# Minibinder mutations against a Streptomyces DUF6247 family protein

The target is a DUF6247 family protein from an unclassified Streptomyces, possibly one domain of it.

Target sequence: MTAQYPEDDEPLIPLPPLTEASLRVAVNHLSLPNGVQFEGEMRTAWETAIQTSSLAPMHAFLRKWGVWVAINRYPARVARLHECERIFAESEERAARRAATAEIGAMLRQVEREIKNYVDVADPQA

Starting binder: MKPLFEFTLYASFDKEDFKEFAKELKELVEEFKKAFEKDEKADRREIRIFILEFEDDDDEGYMLFFRVRVPDSPEARRLQREALEIALRFAER

Predicted structure:
């Protein structure tokens, strides 16, 4: 029980395509409570899409959960995100709080790049 | 015992829609905080609510990172539902 660091850079699951079915599987695998949130948010996004005759709410829903999976598939990212949030909430030093928010922003930009670079020819999906 | 309830909202819009969205979200958060402050059993050190705004490096839009970590409650779940509804309404615009 001494493998202390090999998993910092290894994801728990591959990045799924931004489809409802693939994201549902990924979210449920990473966090069952978030799987419940996924279903509720999907219903709301679909209802909004119908009311407005637009697919934009569904695209926003898929992108949001894609970002969530891109972060949460790495335990190290989750841990770092939580540490940045703790620093922002608890540090009395303005510079430390600014550095924490900048690191969150950098993480979000990295995740956006990963999603944009994704090729939808990955392994078969349900 | 009060388990924690967490959710995140990530949104990106043009500047005008984004500013308006951020304003509505902040007002909703203030309403939540007032309700939560009346809860004598809550451990306030476990409350983390962030609304962070980032300009896109390429330019023309803004990213918002809204993250909530609070004791689970009907109020927390309503916060999540209402924040989502606001975000989806602005995604349509």
């Amino acid at each position: 029980m001494t493998a202390q660091y090999p998993e910092d850079d290894e994801p728990l699951i591959p990045l799924p395509p931004l489809t409802e079915a693939s994201l549902r599987v990924a979210v449920n695998h990473l966090s069952l409570p978030n799987g419940v949130q996924f279903e509720g948010e999907m219903r709301t996004a679909w209802e909004t899409a119908i009311q407005t005759s637009s697919l934009a709410p569904m695209h926003a829903f898929l992108r949001k959960w894609g970002v969530w999976v891109a972060i949460n598939r790495y335990p190290a990212r989750v841990a770092r995100l939580h540490e940045c949030e703790r620093i922002f909430a608890e540090s009395e030093e303005r510079a430390a709080r600014r550095a924490a928010t900048a690191e969150i922003g950098a993480m979000l930009r990295q995740v956006e790049r990963e999603i944009k670079n994704y090729v939808d020819v990955a392994d078969p999906q349900a | 015992m009060k388990p924690l309830f967490e959710f995140t909202l990530y949104a990106s819009f043009d500047k005008e829609d984004f500013k308006e969205f951020a304003k509505e979200l902040k007002e909703l958060v203030e309403e939540f905080k007032k309700a939560f402050e009346k809860d004598e059993k809550a451990d306030r050190r476990e409350i983390r609510i962030f609304i962070l705004e980032f300009e896109d490096d390429d330019d023309e839009g803004y990213m918002l990172f809204f993250r909530v970590r609070v004791p689970d409650s009907p109020e927390a779940r309503r916060l999540q539902r209402e924040a989502l509804e606001i975000a989806l309404r602005f995604a349509e615009r």

All structures and binding outcomes here are predictions drawn from modeled interfaces, not measurements.

## 1. E6R

Binder Glu6, in strand 1, makes a backbone hydrogen bond to target Gln37. Arginine here is predicted to be damaging, so the starting design remains the parent. The mutant cannot be placed reliably on the target. A backbone bond does not itself require glutamate, so the reversed charge or added length may be responsible.

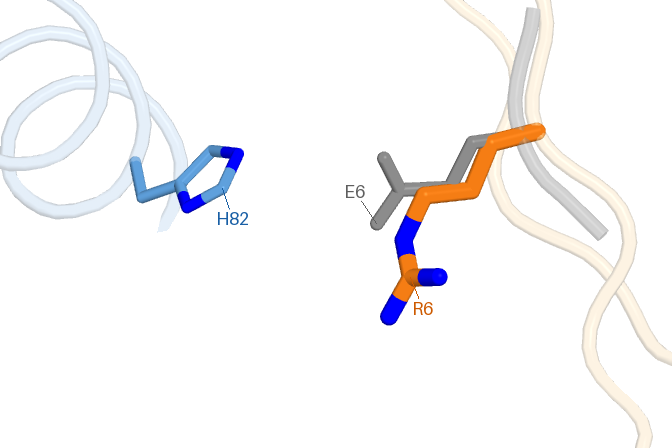
E6R near target His82, with the old side chain gray, the new one orange and target residues blue. Throughout, dashed lines are the polar contacts of just the one model drawn; only those that persist from model to model count as bonds in the text.

## 2. F54N

Binder Phe54, in strand 2, rests against target Gly105. The calculation strongly disfavors asparagine, and the parent stays. No dependable pose emerges. Glycine leaves room on a helix surface that a broad ring can cover, which a small polar amide probably cannot do.

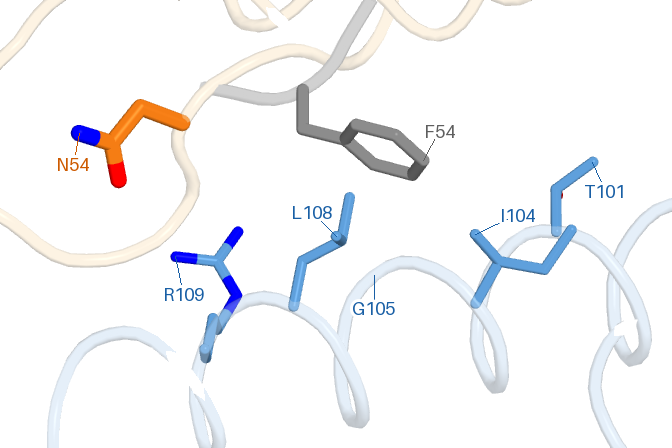
F54N laid onto the parent's pose, with target Thr101, Ile104, Gly105, Leu108 and Arg109.

## 3. M63H

In strand 3, binder Met63 lies against target Arg109. Predicted binding is improved with histidine, and this mutant becomes the parent. His63 only grazes target Glu112, while binder Phe50 gains target Ile104 and binder Phe54 leaves target Gly105. The benefit may come from this repacking nearby, since the histidine itself touches so little.

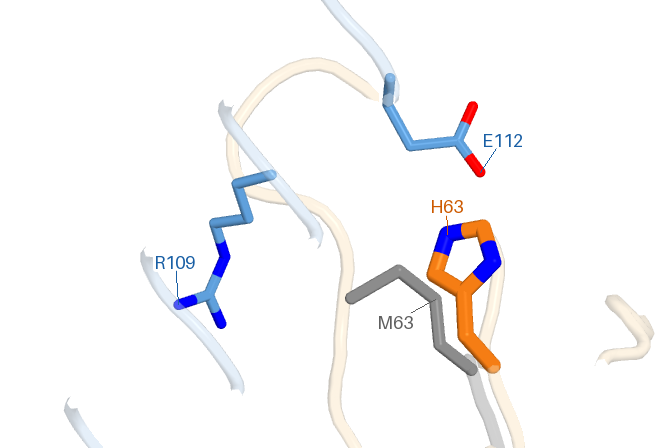
M63H with target Arg109 and Glu112.

## 4. T8R

Binder Thr8, in strand 1, forms a backbone hydrogen bond with target Lys64. The arginine mutant is expected to be a much weaker binder and is dropped. Its position on the target is uncertain. A long, positive side chain plausibly crowds this close approach, and Lys64 may repel it.

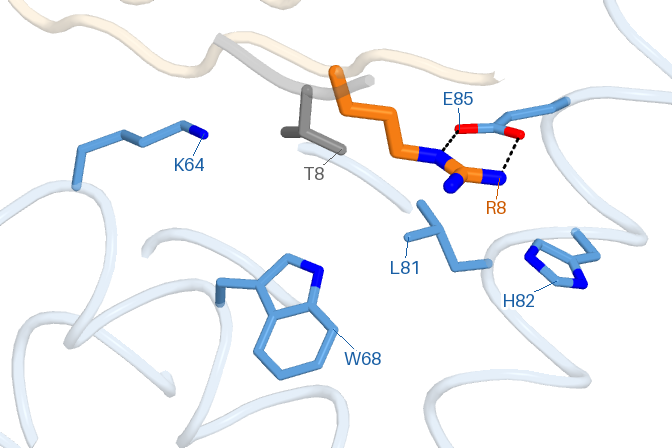
T8R with target Lys64, Trp68, Leu81, His82 and Glu85.

## 5. R93D

Arg93, the binder's C-terminal residue, has no lasting contact with the target. Aspartate is predicted to be advantageous and is carried forward.

Asp93 sits against target Ala56 and hydrogen-bonds to that residue's backbone and to target His59. Binder Ala91 also settles onto Ala56, while binder Glu92 lets go of target Thr52. A short hydrogen-bond acceptor seems to secure the tail better than a long, flexible cation.

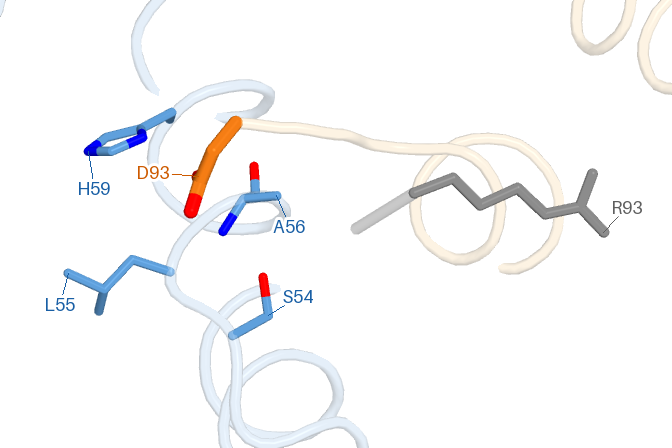
R93D, with the old binder laid onto the new pose, beside target Ser54, Leu55, Ala56 and His59.

## 6. Y10F/L88R

Binder Tyr10, in strand 1, contacts target Val67 and Glu112 and hydrogen-bonds to the latter. Binder Leu88, in helix 2, nestles among target Thr44, Ala45, Thr48 and Pro57. The predicted effect of the pair is strongly negative, and neither is kept.

The model finds no reliable binding arrangement. Phenylalanine lacks the hydroxyl that can bond to Glu112, and arginine brings charge into a largely nonpolar patch. Either or both could be responsible.

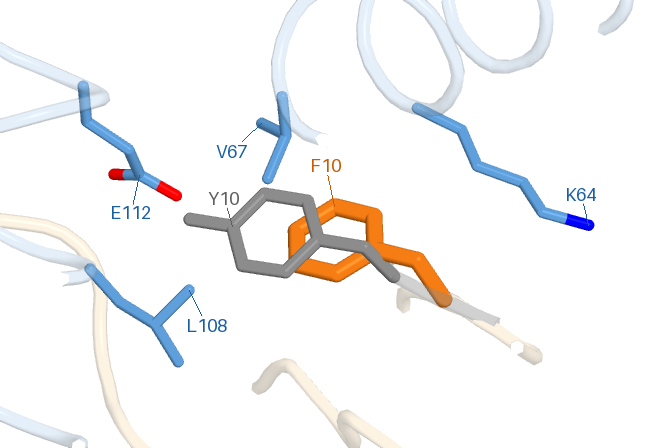
The Y10F mutation with target Lys64, Val67, Leu108 and Glu112.

## 7. T8S

The parent's Thr8 is linked to target Lys64 by a backbone hydrogen bond. With serine, predicted binding is essentially unchanged, and threonine is retained. Ser8 preserves the bond, although binder Phe65 loses target Ile71 and binder Asp93 loses its bond to the target Ala56 backbone. Set beside T8R, this suggests that a compact side chain matters more than threonine's methyl group.

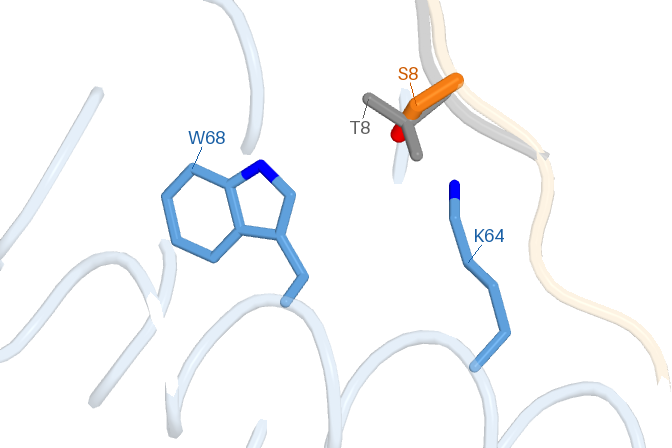
T8S with target Lys64 and Trp68.

## 8. T8Y/F65M

Binder Thr8 provides the backbone bond to target Lys64, while binder Phe65, in strand 3, fills a hydrophobic patch of target Ile71, Leu81, Ile104 and Leu108. Together these mutations are predicted to be severely damaging, and the parent stands.

No pose can be trusted. Tyrosine may be too bulky at position 8, as arginine seems to be, and methionine may fill the patch less well than a ring. Their separate effects are unknown.

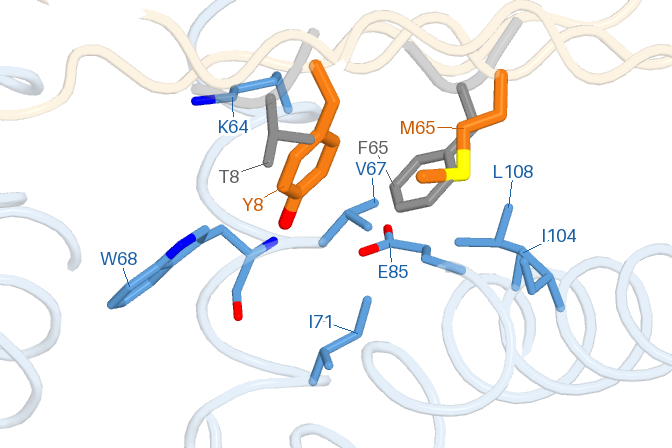
T8Y/F65M with target Lys64, Val67, Trp68, Ile71, Glu85, Ile104 and Leu108.

## 9. S12T/A91R

Binder Ser12, in strand 1, only brushes target Arg63, and Ala91, in the binder's tail, lies on target Ala56. Predicted binding is greatly reduced, so both mutations are discarded. The mutant has no well-defined placement. Arginine may not fit where two alanines meet, but a cost from threonine's extra methyl cannot be excluded.

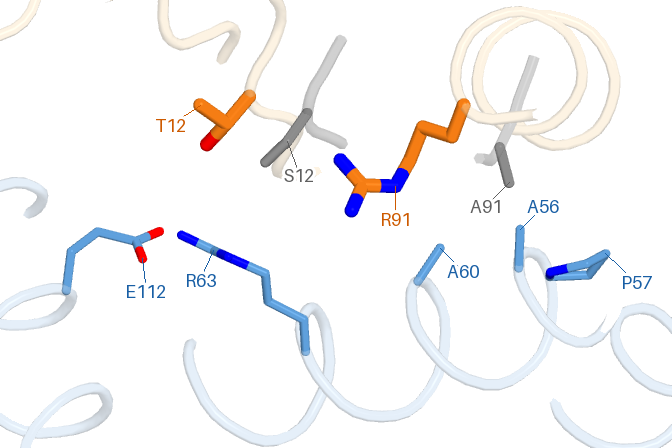
S12T/A91R with target Ala56, Pro57, Ala60, Arg63 and Glu112.

## 10. F50V

From strand 2, binder Phe50 presses on target Phe88 and Ile104. Valine is heavily disfavored by the calculation and is not adopted.

Val50 touches target Glu85 and Phe88 but no longer Ile104. Binder Tyr10 gains target Leu108, whereas binder Phe65 loses target Ile71 and binder Asp93 loses its bond to the target Ala56 backbone. Valine is probably too short to bridge Phe88 and Ile104, so hydrophobicity alone appears insufficient.

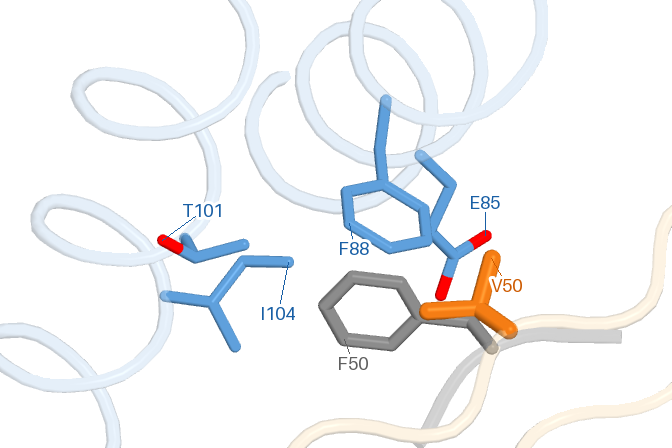
F50V with target Glu85, Phe88, Thr101 and Ile104.

## 11. F5L/E85Q

Binder Phe5, in strand 1, makes glancing contact with target Gln37, as binder Glu85, in helix 2, does with target Thr44. The double mutant is expected to be a stronger binder and becomes the parent.

Neither new residue holds a steady target contact. Binder Tyr10 gains packing against target Lys64, and binder Gln80 loses its hydrogen bond to target Glu41. These changes do not clearly explain the gain, which cannot be assigned to either mutation.

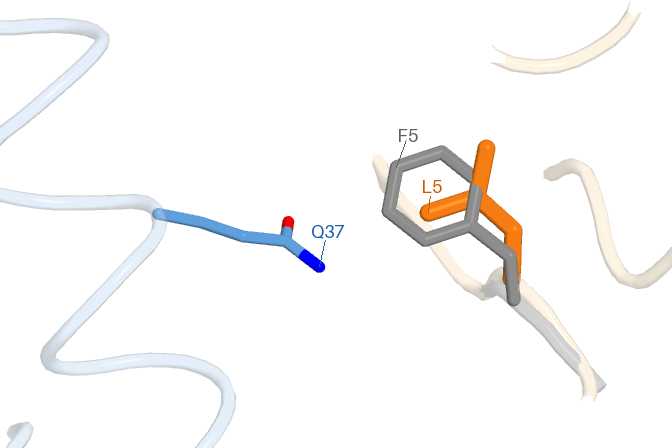
The F5L mutation with target Gln37.

## 12. Q80H/R81K

In helix 2, binder Gln80 just reaches target Gln37, and binder Arg81 has no consistent partner on the target. The pair is predicted to be tolerated without a clear gain, so the parent is unchanged.

His80 packs against target Gln37 and Glu41 and hydrogen-bonds to Glu41, while binder Lys81 skims target Thr44. Binder Tyr10 gains target Arg63, and binder Asp57 forms a salt bridge with target Arg113. These additions may be worth little because exposed polar groups already interact well with water.

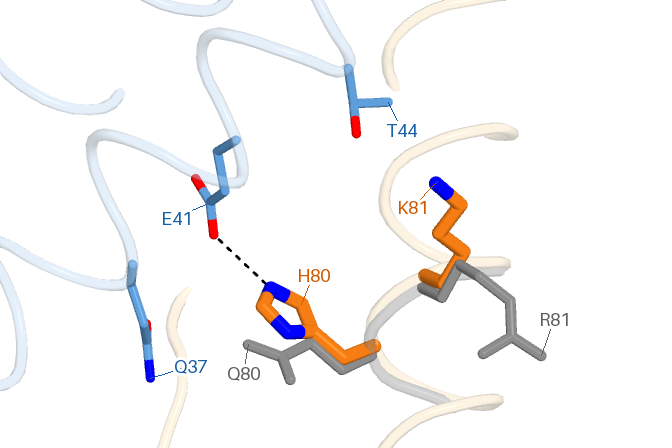
Q80H/R81K with target Gln37, Glu41 and Thr44.

## 13. F7M

Binder Phe7, in strand 1, has only marginal contact with target Gln37. Methionine sharply reduces predicted binding and is set aside.

Met7 keeps that faint contact, and binder Thr8 gains packing on target Lys64, so the interface does not account for the loss. Because side chains alternate sides along a strand, Phe7 may point into the binder and support its target-facing neighbors.

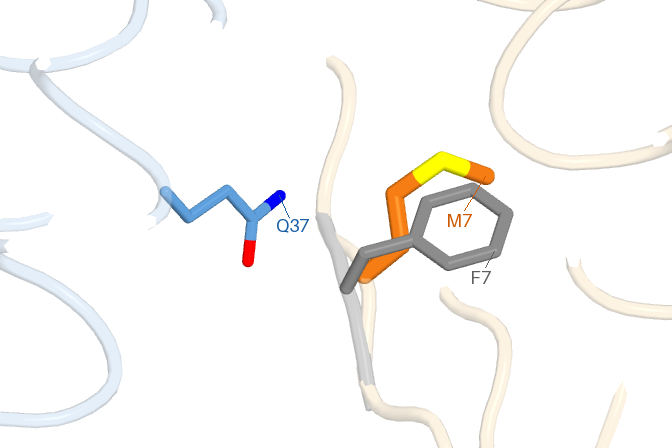
F7M with target Gln37.

## 14. F65Y

Binder Phe65 sits among target Ile71, Leu81, Ile104 and Leu108. Adding a hydroxyl has a negative predicted effect, and phenylalanine stays.

Tyr65 hydrogen-bonds to target Glu85 and keeps the other hydrophobic partners, but loses Ile71. Binder Arg48, Asp57 and His63 gain contacts with target Ala89, Arg113 and Glu112, respectively. The new bond probably fails to repay the cost of bringing a polar group into this nonpolar patch.

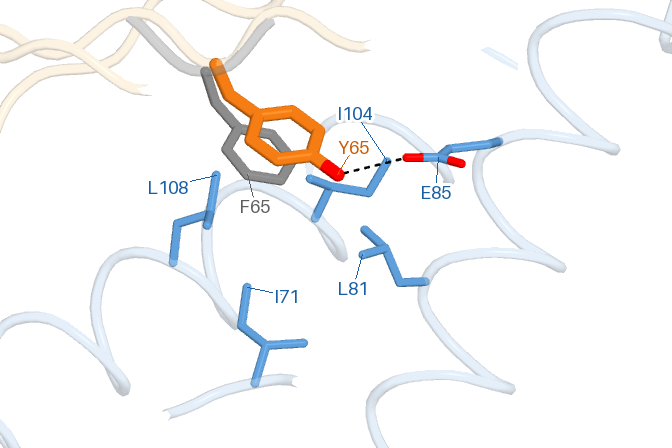
F65Y with target Ile71, Leu81, Glu85, Ile104 and Leu108.

## 15. R48M

Binder Arg48, in strand 2, lies along target Arg86 and forms a salt bridge with target Glu90. The calculation disfavors methionine, so arginine is kept.

Met48 packs against target Glu85 instead. Binder Leu52 gains target Thr101 and binder Asp57 pairs with target Arg113, but the Glu90 bridge is gone. Losing that charge pairing is the likeliest cause.

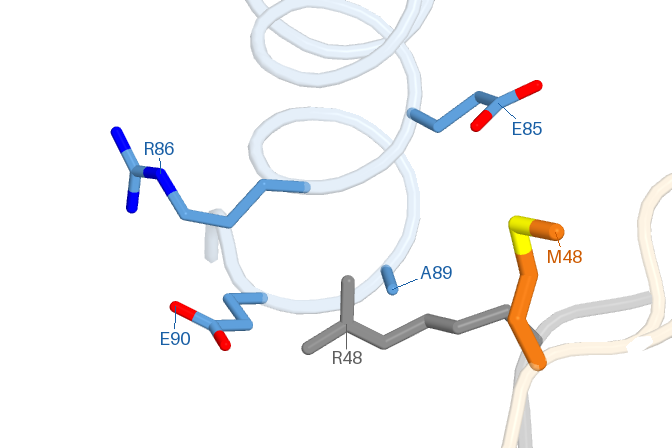
R48M with target Glu85, Arg86, Ala89 and Glu90.

## 16. Q85R

Binder Gln85, in helix 2, makes no persistent contact with the target. Predicted binding is about the same with arginine, and the parent keeps glutamine. Arg85 finds no steady partner either, consistent with an exposed position that accepts different polar side chains.

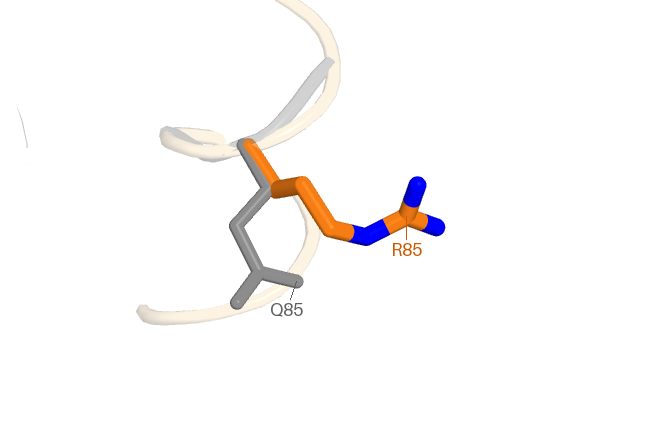
Q85R, with no target residue close enough to be drawn.

## 17. F54L

In the current parent, binder Phe54 covers target Leu108 and Arg109. Leucine is predicted to be highly damaging and is not carried forward.

Leu54 contacts target Gly105 and Leu108 but not Arg109. Binder Leu52 gains target Thr101, while binder Asp57 loses its salt bridge to Arg109. Since asparagine also fares poorly here, the broad aromatic face seems important, perhaps partly because it holds Arg109 in position for Asp57.

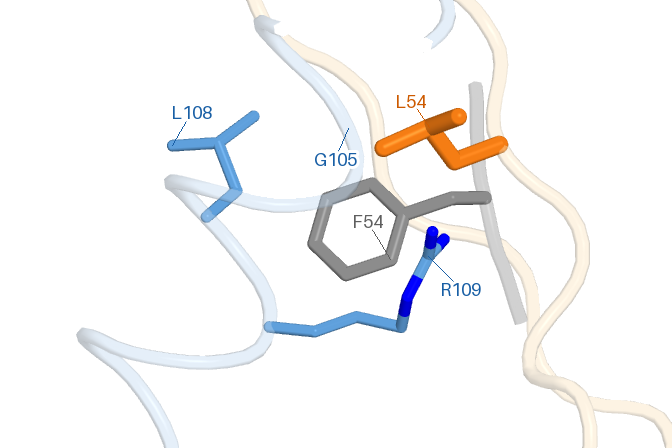
F54L with target Gly105, Leu108 and Arg109.

## 18. F7L

The parent's Phe7 lightly touches target Gln37. With leucine, the design is expected to be a far weaker binder, and the parent is retained.

Leu7 grazes target Gln37 and Glu41, and binder Thr8 gains packing on target Lys64. As with methionine, the contacts leave the loss unexplained. Both results fit a role for the ring in the binder's own fold.

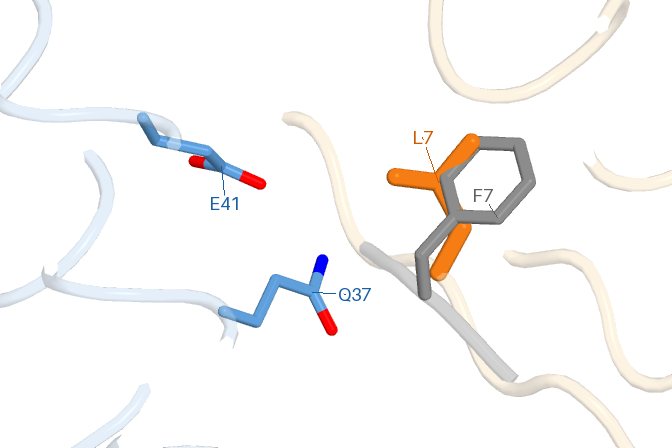
F7L with target Gln37 and Glu41.

## The best design and what the target wants

The best design carries F5L/M63H/E85Q/R93D. It has a confidently modeled interface and is predicted to bind far better than the starting design.

Final binder: MKPLLEFTLYASFDKEDFKEFAKELKELVEEFKKAFEKDEKADRREIRIFILEFEDDDDEGYHLFFRVRVPDSPEARRLQREALQIALRFAED

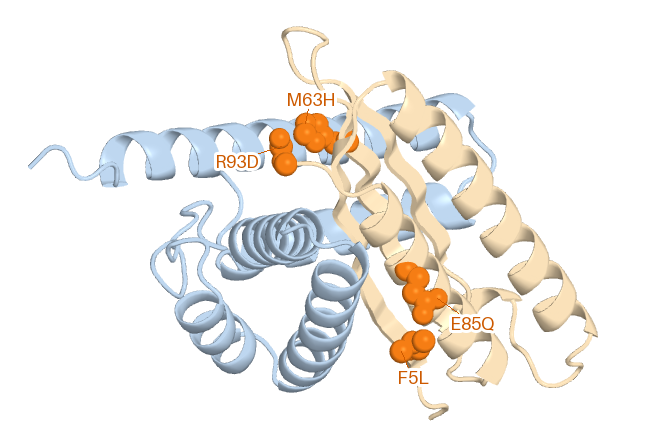
The final complex, with the target pale blue, the binder pale orange and the side chains that differ from the start as orange spheres.

The predictions favor a binder sheet that lays aromatic rings on the target's helices. Binder Phe50 spans target Phe88 and Ile104, binder Phe54 covers target Leu108 and Arg109, and binder Phe65 fills the patch of target Ile71, Leu81, Ile104 and Leu108. Smaller side chains are disfavored at 50 and 54, as is a hydroxyl at 65. Binder Phe7 is also preferred to methionine or leucine, despite its slight contact.

Around these rings, the calculation favors a positive residue at binder position 48 facing target Glu90, a small one at 8 beside target Lys64, and glutamate over arginine at 6. The model also pairs binder Asp57 with target Arg109 and binder Arg67 with target Glu85, though neither is mutated here. Binder Tyr10 bonds to target Glu112, binder Leu84 and Leu88 pack around target Thr44, and binder Ala91 meets target Ala56. Positions 10, 88 and 91 are changed only in double mutants, so the case for preserving their side chains is tentative.

The predicted gains come from the periphery: histidine at binder position 63, aspartate at 93 and the F5L/E85Q pair, none of which holds a firm target contact in the final model. Overall, the predictions favor varying such edges while keeping the aromatic center intact and avoiding bulky or charged additions where the two proteins fit closely.